The target is ribosomal RNA large subunit methyltransferase H.

Target sequence: MRFTVVAVGKLKERFWTDACAEYLKRLQPYAKTEVREIADVDPGRAGGVDAARDREGAAIVGALSPSSHVVLLAIDGKQRSSEGFSQRIDALKLNGASDIAFVIGGSDGVSAAVRQRADETLSFGPVTLPHNLARVVLLEQLYRAQKISRGEPYHK

Starting binder: SRELEATIWNHDSLRDIRDLARRYAAGLGDDELRESFHGAIREIEGFMQQLTDRIEERRREAQ

Structure prediction before any mutation:
Amino acid sequence: MRFTVVAVGKLKERFWTDACAEYLKRLQPYAKTEVREIADVDPGRAGGVDAARDREGAAIVGALSPSSHVVLLAIDGKQRSSEGFSQRIDALKLNGASDIAFVIGGSDGVSAAVRQRADETLSFGPVTLPHNLARVVLLEQLYRAQKISRGEPYHK
Amino acid sequence: SRELEATIWNHDSLRDIRDLARRYAAGLGDDELRESFHGAIREIEGFMQQLTDRIEERRREAQ
């Protein structure tokens, strides 16, 4: 099982880098996990928010394998408990998915091309998280889901 | 409800990440770096409070 995280933007503070590295390390026994960073596009340089979103979207789609099961993180996506998320990952694995790709868009959301590519959507609840925190939360949630799936104690 | 469970779960996730930041900050010798980790802690705690308020709102609506 492989997890691919396609995320727009760079982590700008050391804590976010260290936290992501920690959860990636914790995930190693359970799944190969890779983060692919997409350069965020300045709307002022791109000719507006729509143009920036489309350029980011083309790069996002280009970073995804055609065979991946793509989960788009969106505030209006499917809300799940930790057990529900763990069960969904297990179901995808049993149905033959070998790579699950998670997409975290830029601050202005994602293009229609990204939405069309997504096989499903996921929400972390009613509050929009900034991209750096969203990435750390996703990695923590993936680790938690593996611990639930295996019936193992969660390491805090 | 499904939304309530997801909101509680995400609050718990943020709490664990905040606690990680606290542990890292406690081990840092550099004052400026330690203060930047406390900045991240404050940011996470702000989102935790928004989720706490949402949880309480949903519980009142269910009564």

All structures and binding effects described here are computed predictions that only experiment could confirm.

The first step, S13Y, replaced a serine in the binder's first helix that hydrogen-bonded to target E140. Swapped into the starting design, the change severely impaired predicted binding, so that design remained the template for further changes. The variant could not be placed reliably on the target, perhaps because the site had no room for an aromatic ring.

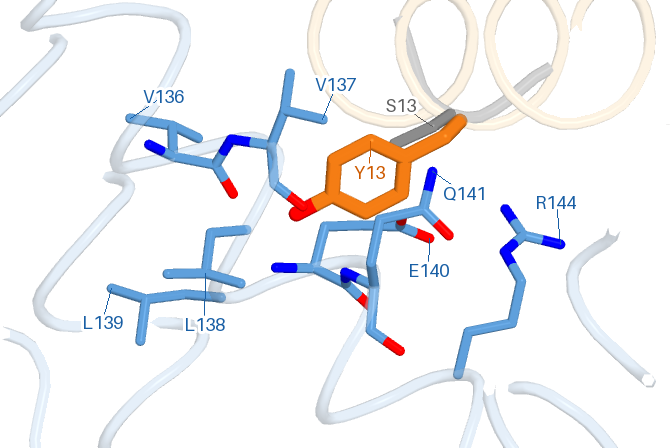
S13Y is laid onto the starting pose near target V137, E140, Q141 and R144, with the old side chain gray, the new one orange and target residues blue. In every panel, a dashed line is a polar contact in that particular model; the text follows the consensus of the predictions, so the two can differ.

S36Q lengthened a second-helix residue that grazed target E13. Modelled engagement of the target intensified, and the variant became the template. The glutamine only brushed target R14, while binder T7 lost its packing against target P126, so the contacts did not explain the gain.

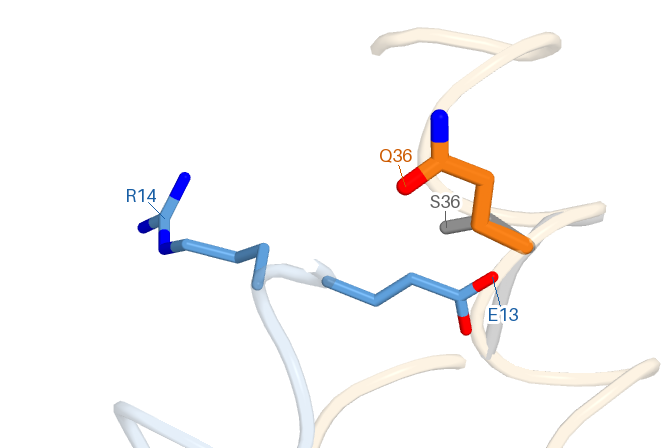
S36Q is shown beside target E13 and R14.

L20K put a charge in place of a first-helix leucine that lay against target A19, E22 and Y23. It likely made the binder far looser than the template and was dropped. No dependable bound arrangement emerged, suggesting that this patch needed nonpolar packing, even with an acidic residue nearby.

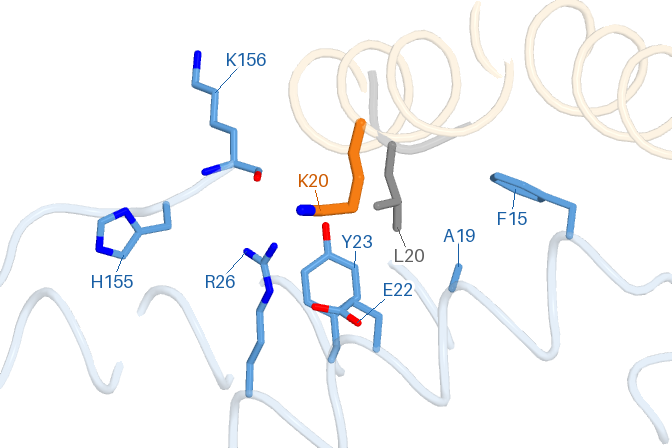
L20K is shown among target A19, E22, Y23 and R26.

E3S shortened a glutamate near the binder's N-terminus that had only marginal contact with target Q79 and P126. The change was expected to lower affinity and was not kept. The serine gained a hydrogen bond to target Q79, but binder S13 lost one to target Q141. Removing a negative charge near the loop carrying target K78 and R80 may also have hurt.

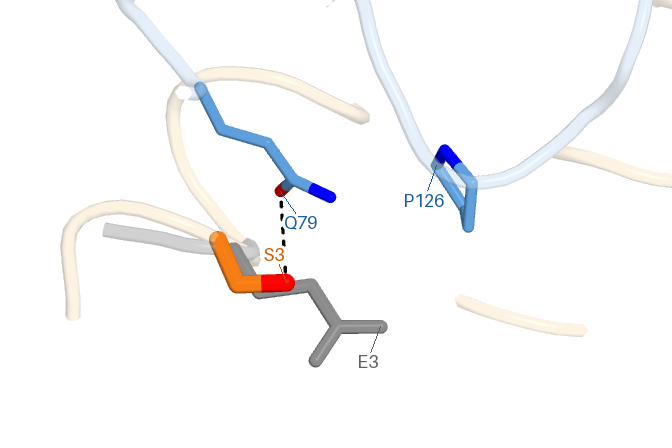
E3S is shown with target Q79 and P126.

Y24F removed the hydroxyl from a first-helix tyrosine that rested on target F15 and D18 and hydrogen-bonded to target E22. Upon this change, the complex was predicted to form about as readily, and the template kept its tyrosine. The phenylalanine packed against all three residues, and binder I44 reached target F15. The hydrogen bond seemed dispensable as long as the ring stayed.

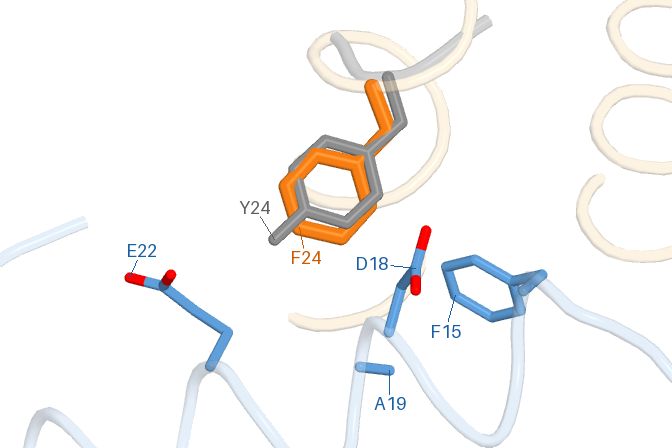
Y24F is shown against target F15, D18, A19 and E22.

E3V returned to the binder glutamate at the fringe of target Q79 and P126. Against the template, the computed binding outcome was a loss, and the glutamate stayed. The valine only skimmed target Q79, and binder N10 and S13 both lost their hydrogen bonds to target Q141. Since a polar and a nonpolar replacement each did worse, the glutamate's charge or its greater helix propensity probably mattered more than direct contact.

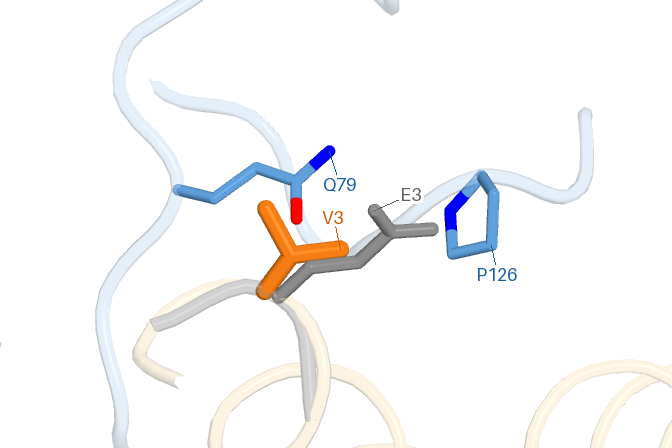
E3V is shown with target Q79 and P126.

A21L enlarged a first-helix alanine that sat against target F15. Introduced into the template, the change boosted predicted binding and was carried forward. The leucine still met target F15, and the packing around it shifted: binder Q36 gained contact with that ring, binder I17 and Y24 lost it, and binder A40 left target W16. The larger nonpolar side chain plausibly covered the phenylalanine better.

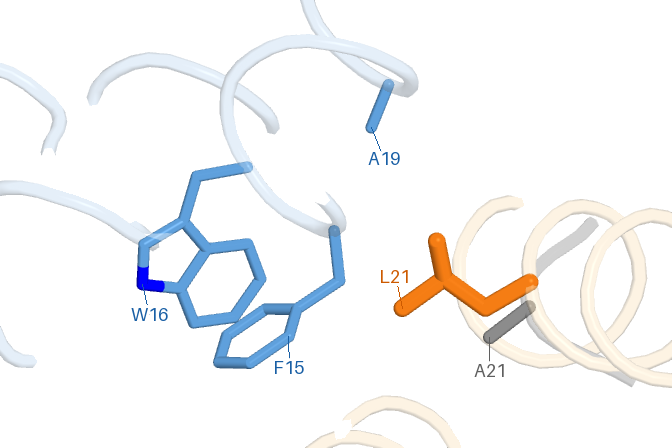
A21L is shown beside target F15, W16 and A19.

F47E placed an acid where a second-helix phenylalanine covered target V127, L129, P130 and L133. Modelled engagement waned sharply, and the change was discarded. The glutamate made only glancing contact with that stretch, binder Q50 came off target V127, and binder S13 lost its hydrogen bond to target Q141. A carboxylate was presumably a poor match for so hydrophobic a surface.

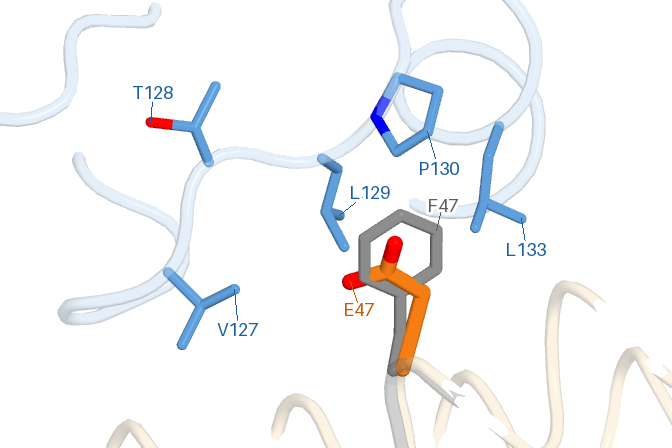
F47E is shown along target V127, T128, L129, P130 and L133.

L20F tried an aromatic ring in place of the binder leucine lying on target A19, E22 and Y23. It likely made a looser binder than the template, which stayed as it was. The ring kept target A19 and E22 but lost Y23, binder L21 left target F15, and binder N10 and S13 no longer hydrogen-bonded to target Q141. New contacts elsewhere, including a hydrogen bond from binder Y24 to target D18, apparently did not compensate. The extra bulk may have shifted the helix.

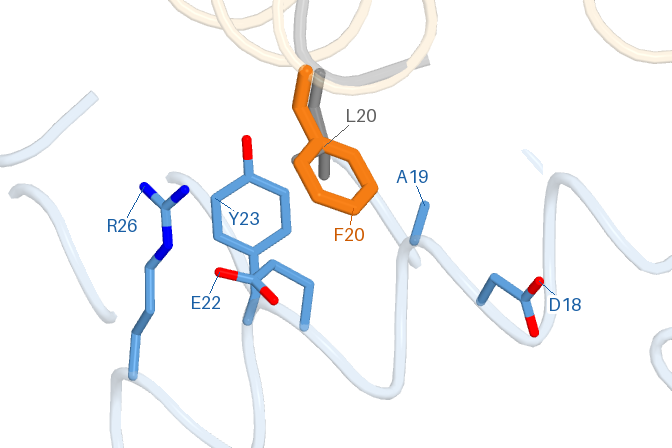
L20F is shown among target D18, A19, E22, Y23 and R26.

W9F trimmed a first-helix tryptophan that packed against target R80, S81, S82, F85 and Q141. The change was expected to raise affinity and entered the template. The phenylalanine gave up target R80, picked up target R144 and kept the rest. The smaller ring may have seated more easily between the target's loop and helices.

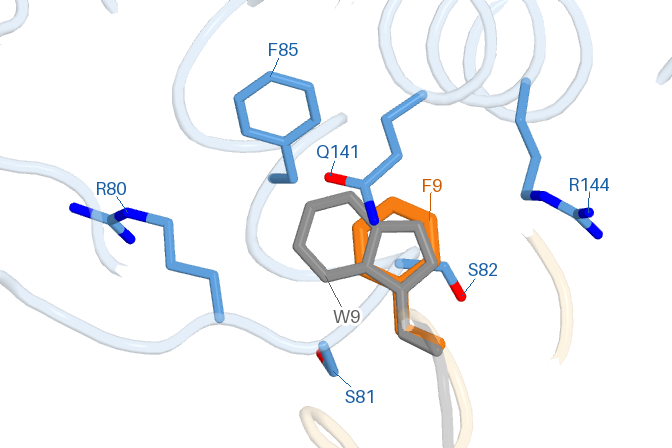
W9F is shown with target R80, S81, S82, F85, Q141 and R144.

N10L replaced a first-helix asparagine that lay against target F124 and hydrogen-bonded both to its backbone and to target Q141. With leucine there, the modelled complex formed about as readily, and the asparagine was retained. The leucine packed against target F124 and V137, while binder A6 lost target R80 and binder F47 and Q50 lost target V127. New hydrophobic contact seemed to roughly offset these losses and the missing hydrogen bonds.

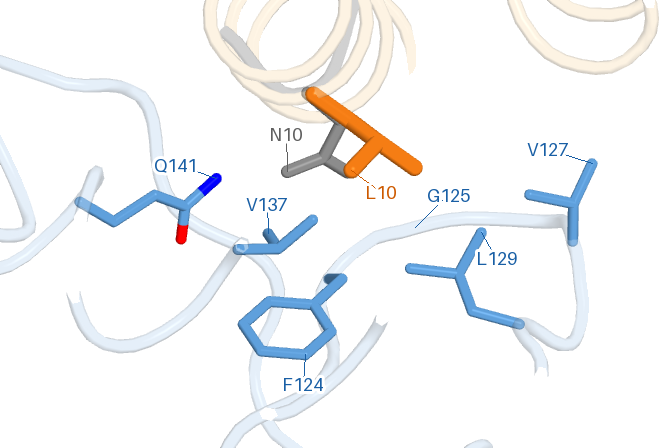
N10L is shown near target F124, V137 and Q141.

A6S added a hydroxyl to a first-helix alanine resting on target Q79 and R80. Compared with the template, the predicted binding outcome was a wash, and the alanine stayed. The serine touched the same residues without forming a new hydrogen bond to the target, so its hydroxyl probably added little.

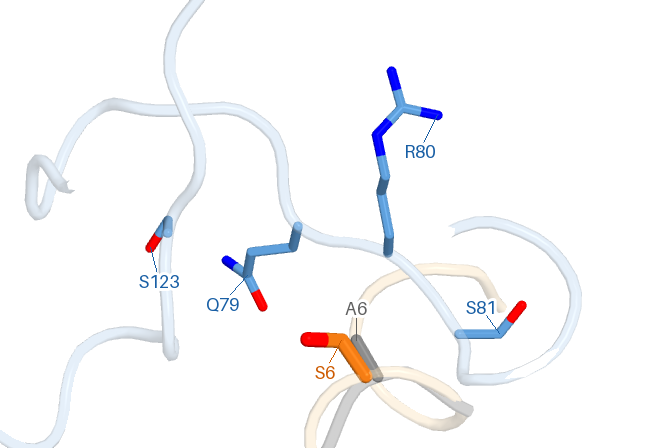
A6S is shown beside target Q79, R80, S81 and S123.

I17M exchanged a first-helix isoleucine nestled among target Y23, V136, V137 and E140. Swapped into the template, the change greatly impaired computed binding and was rejected. The variant had no trustworthy placement from which to read contacts. Because methionine is also nonpolar, the site may have depended on isoleucine's compact, branched shape.

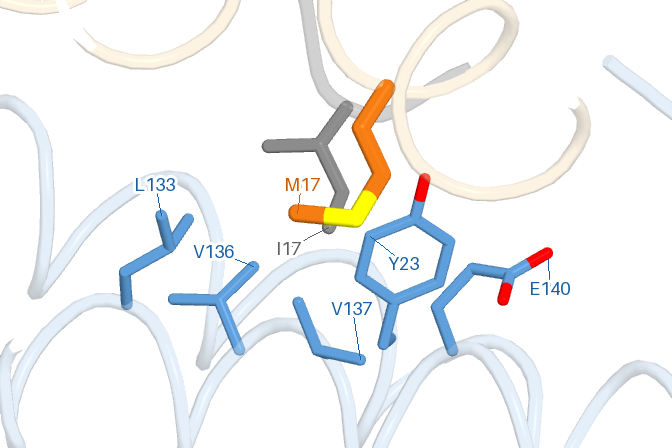
I17M is shown among target Y23, L133, V136, V137 and E140.

S13T added a methyl group to the binder serine, which in this template hydrogen-bonded to target E140 and Q141. Predicted engagement persisted essentially unchanged, and the serine was kept. The threonine preserved both bonds and packed against target V137, E140 and Q141. Taken with S13Y, this suggested room for a small hydroxyl-bearing residue but not a bulky one.

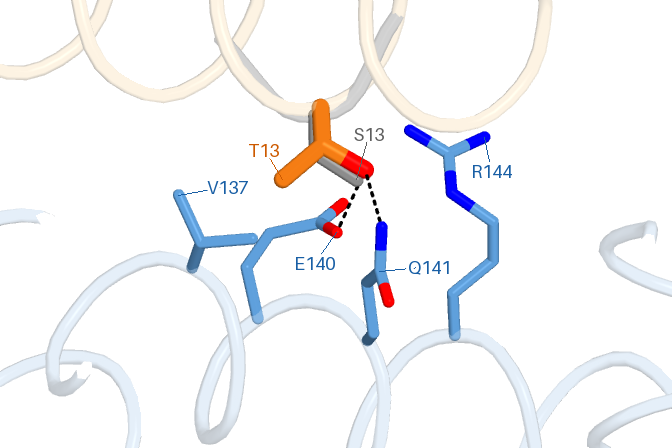
S13T is shown with target V137, E140, Q141 and R144.

R22K altered a first-helix arginine that had no lasting contact with the target. It likely left the binder neither tighter nor looser and was not adopted. The lysine stayed clear of the target too and carried the same charge, which would account for the indifference.

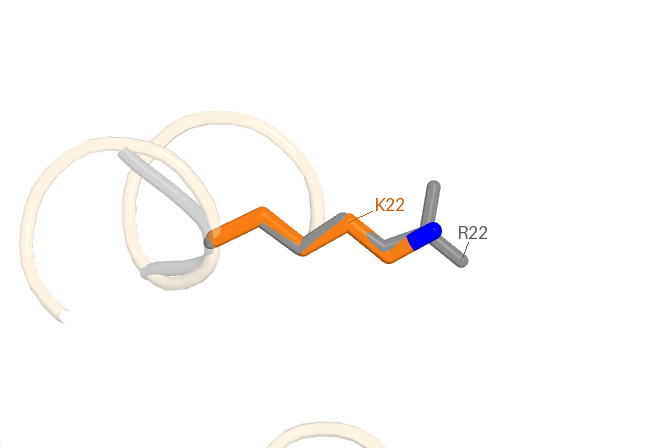
R22K is shown with no target residue close enough to draw.

F47I put an aliphatic side chain in place of the binder ring covering target V127, L129, P130 and L133. It was expected to leave affinity about intact, and the template was unchanged. The isoleucine held only target L129 and P130, while binder E43 gained contact with target P130 and binder R15 was no longer close to the like-charged target R144. Set beside F47E, this implied that nonpolar character mattered more here than aromaticity.

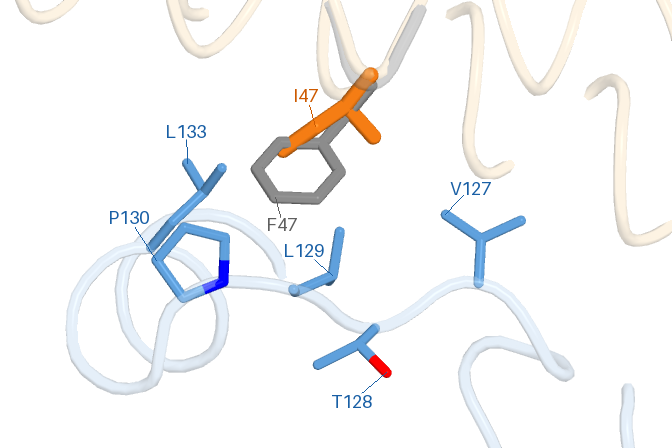
F47I is shown along target V127, T128, L129, P130 and L133.

The best design overall was S36Q+A21L+W9F. It had a confidently modelled interface and was predicted to bind far better than the start.

Final binder: SRELEATIFNHDSLRDIRDLLRRYAAGLGDDELREQFHGAIREIEGFMQQLTDRIEERRREAQ

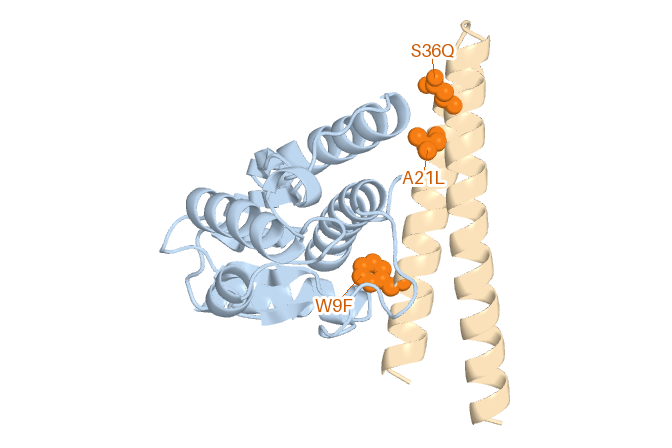
The final complex is shown with the target pale blue, the binder pale orange and the side chains of S36Q+A21L+W9F as orange spheres.

The predictions favored a binder whose first helix carried closely sized nonpolar side chains: phenylalanine at 9 against target F85, Q141 and R144, isoleucine at 17 against target Y23, V136 and V137, leucine at 20 against target A19 and Y23, and leucine at 21 on target F15. Among these, binder position 13 suited serine or threonine bonded to target E140 and Q141, while position 10 accepted asparagine or leucine and position 24 tyrosine or phenylalanine. On the second helix, they favored a hydrophobic residue at 47 over target L129 and P130. Glutamate at binder position 3 and glutamine at 36 were also preferred, for less certain reasons. They weighed against large rings at binder positions 13 and 20, methionine at 17, and charged replacements for the nonpolar residues at 20 and 47.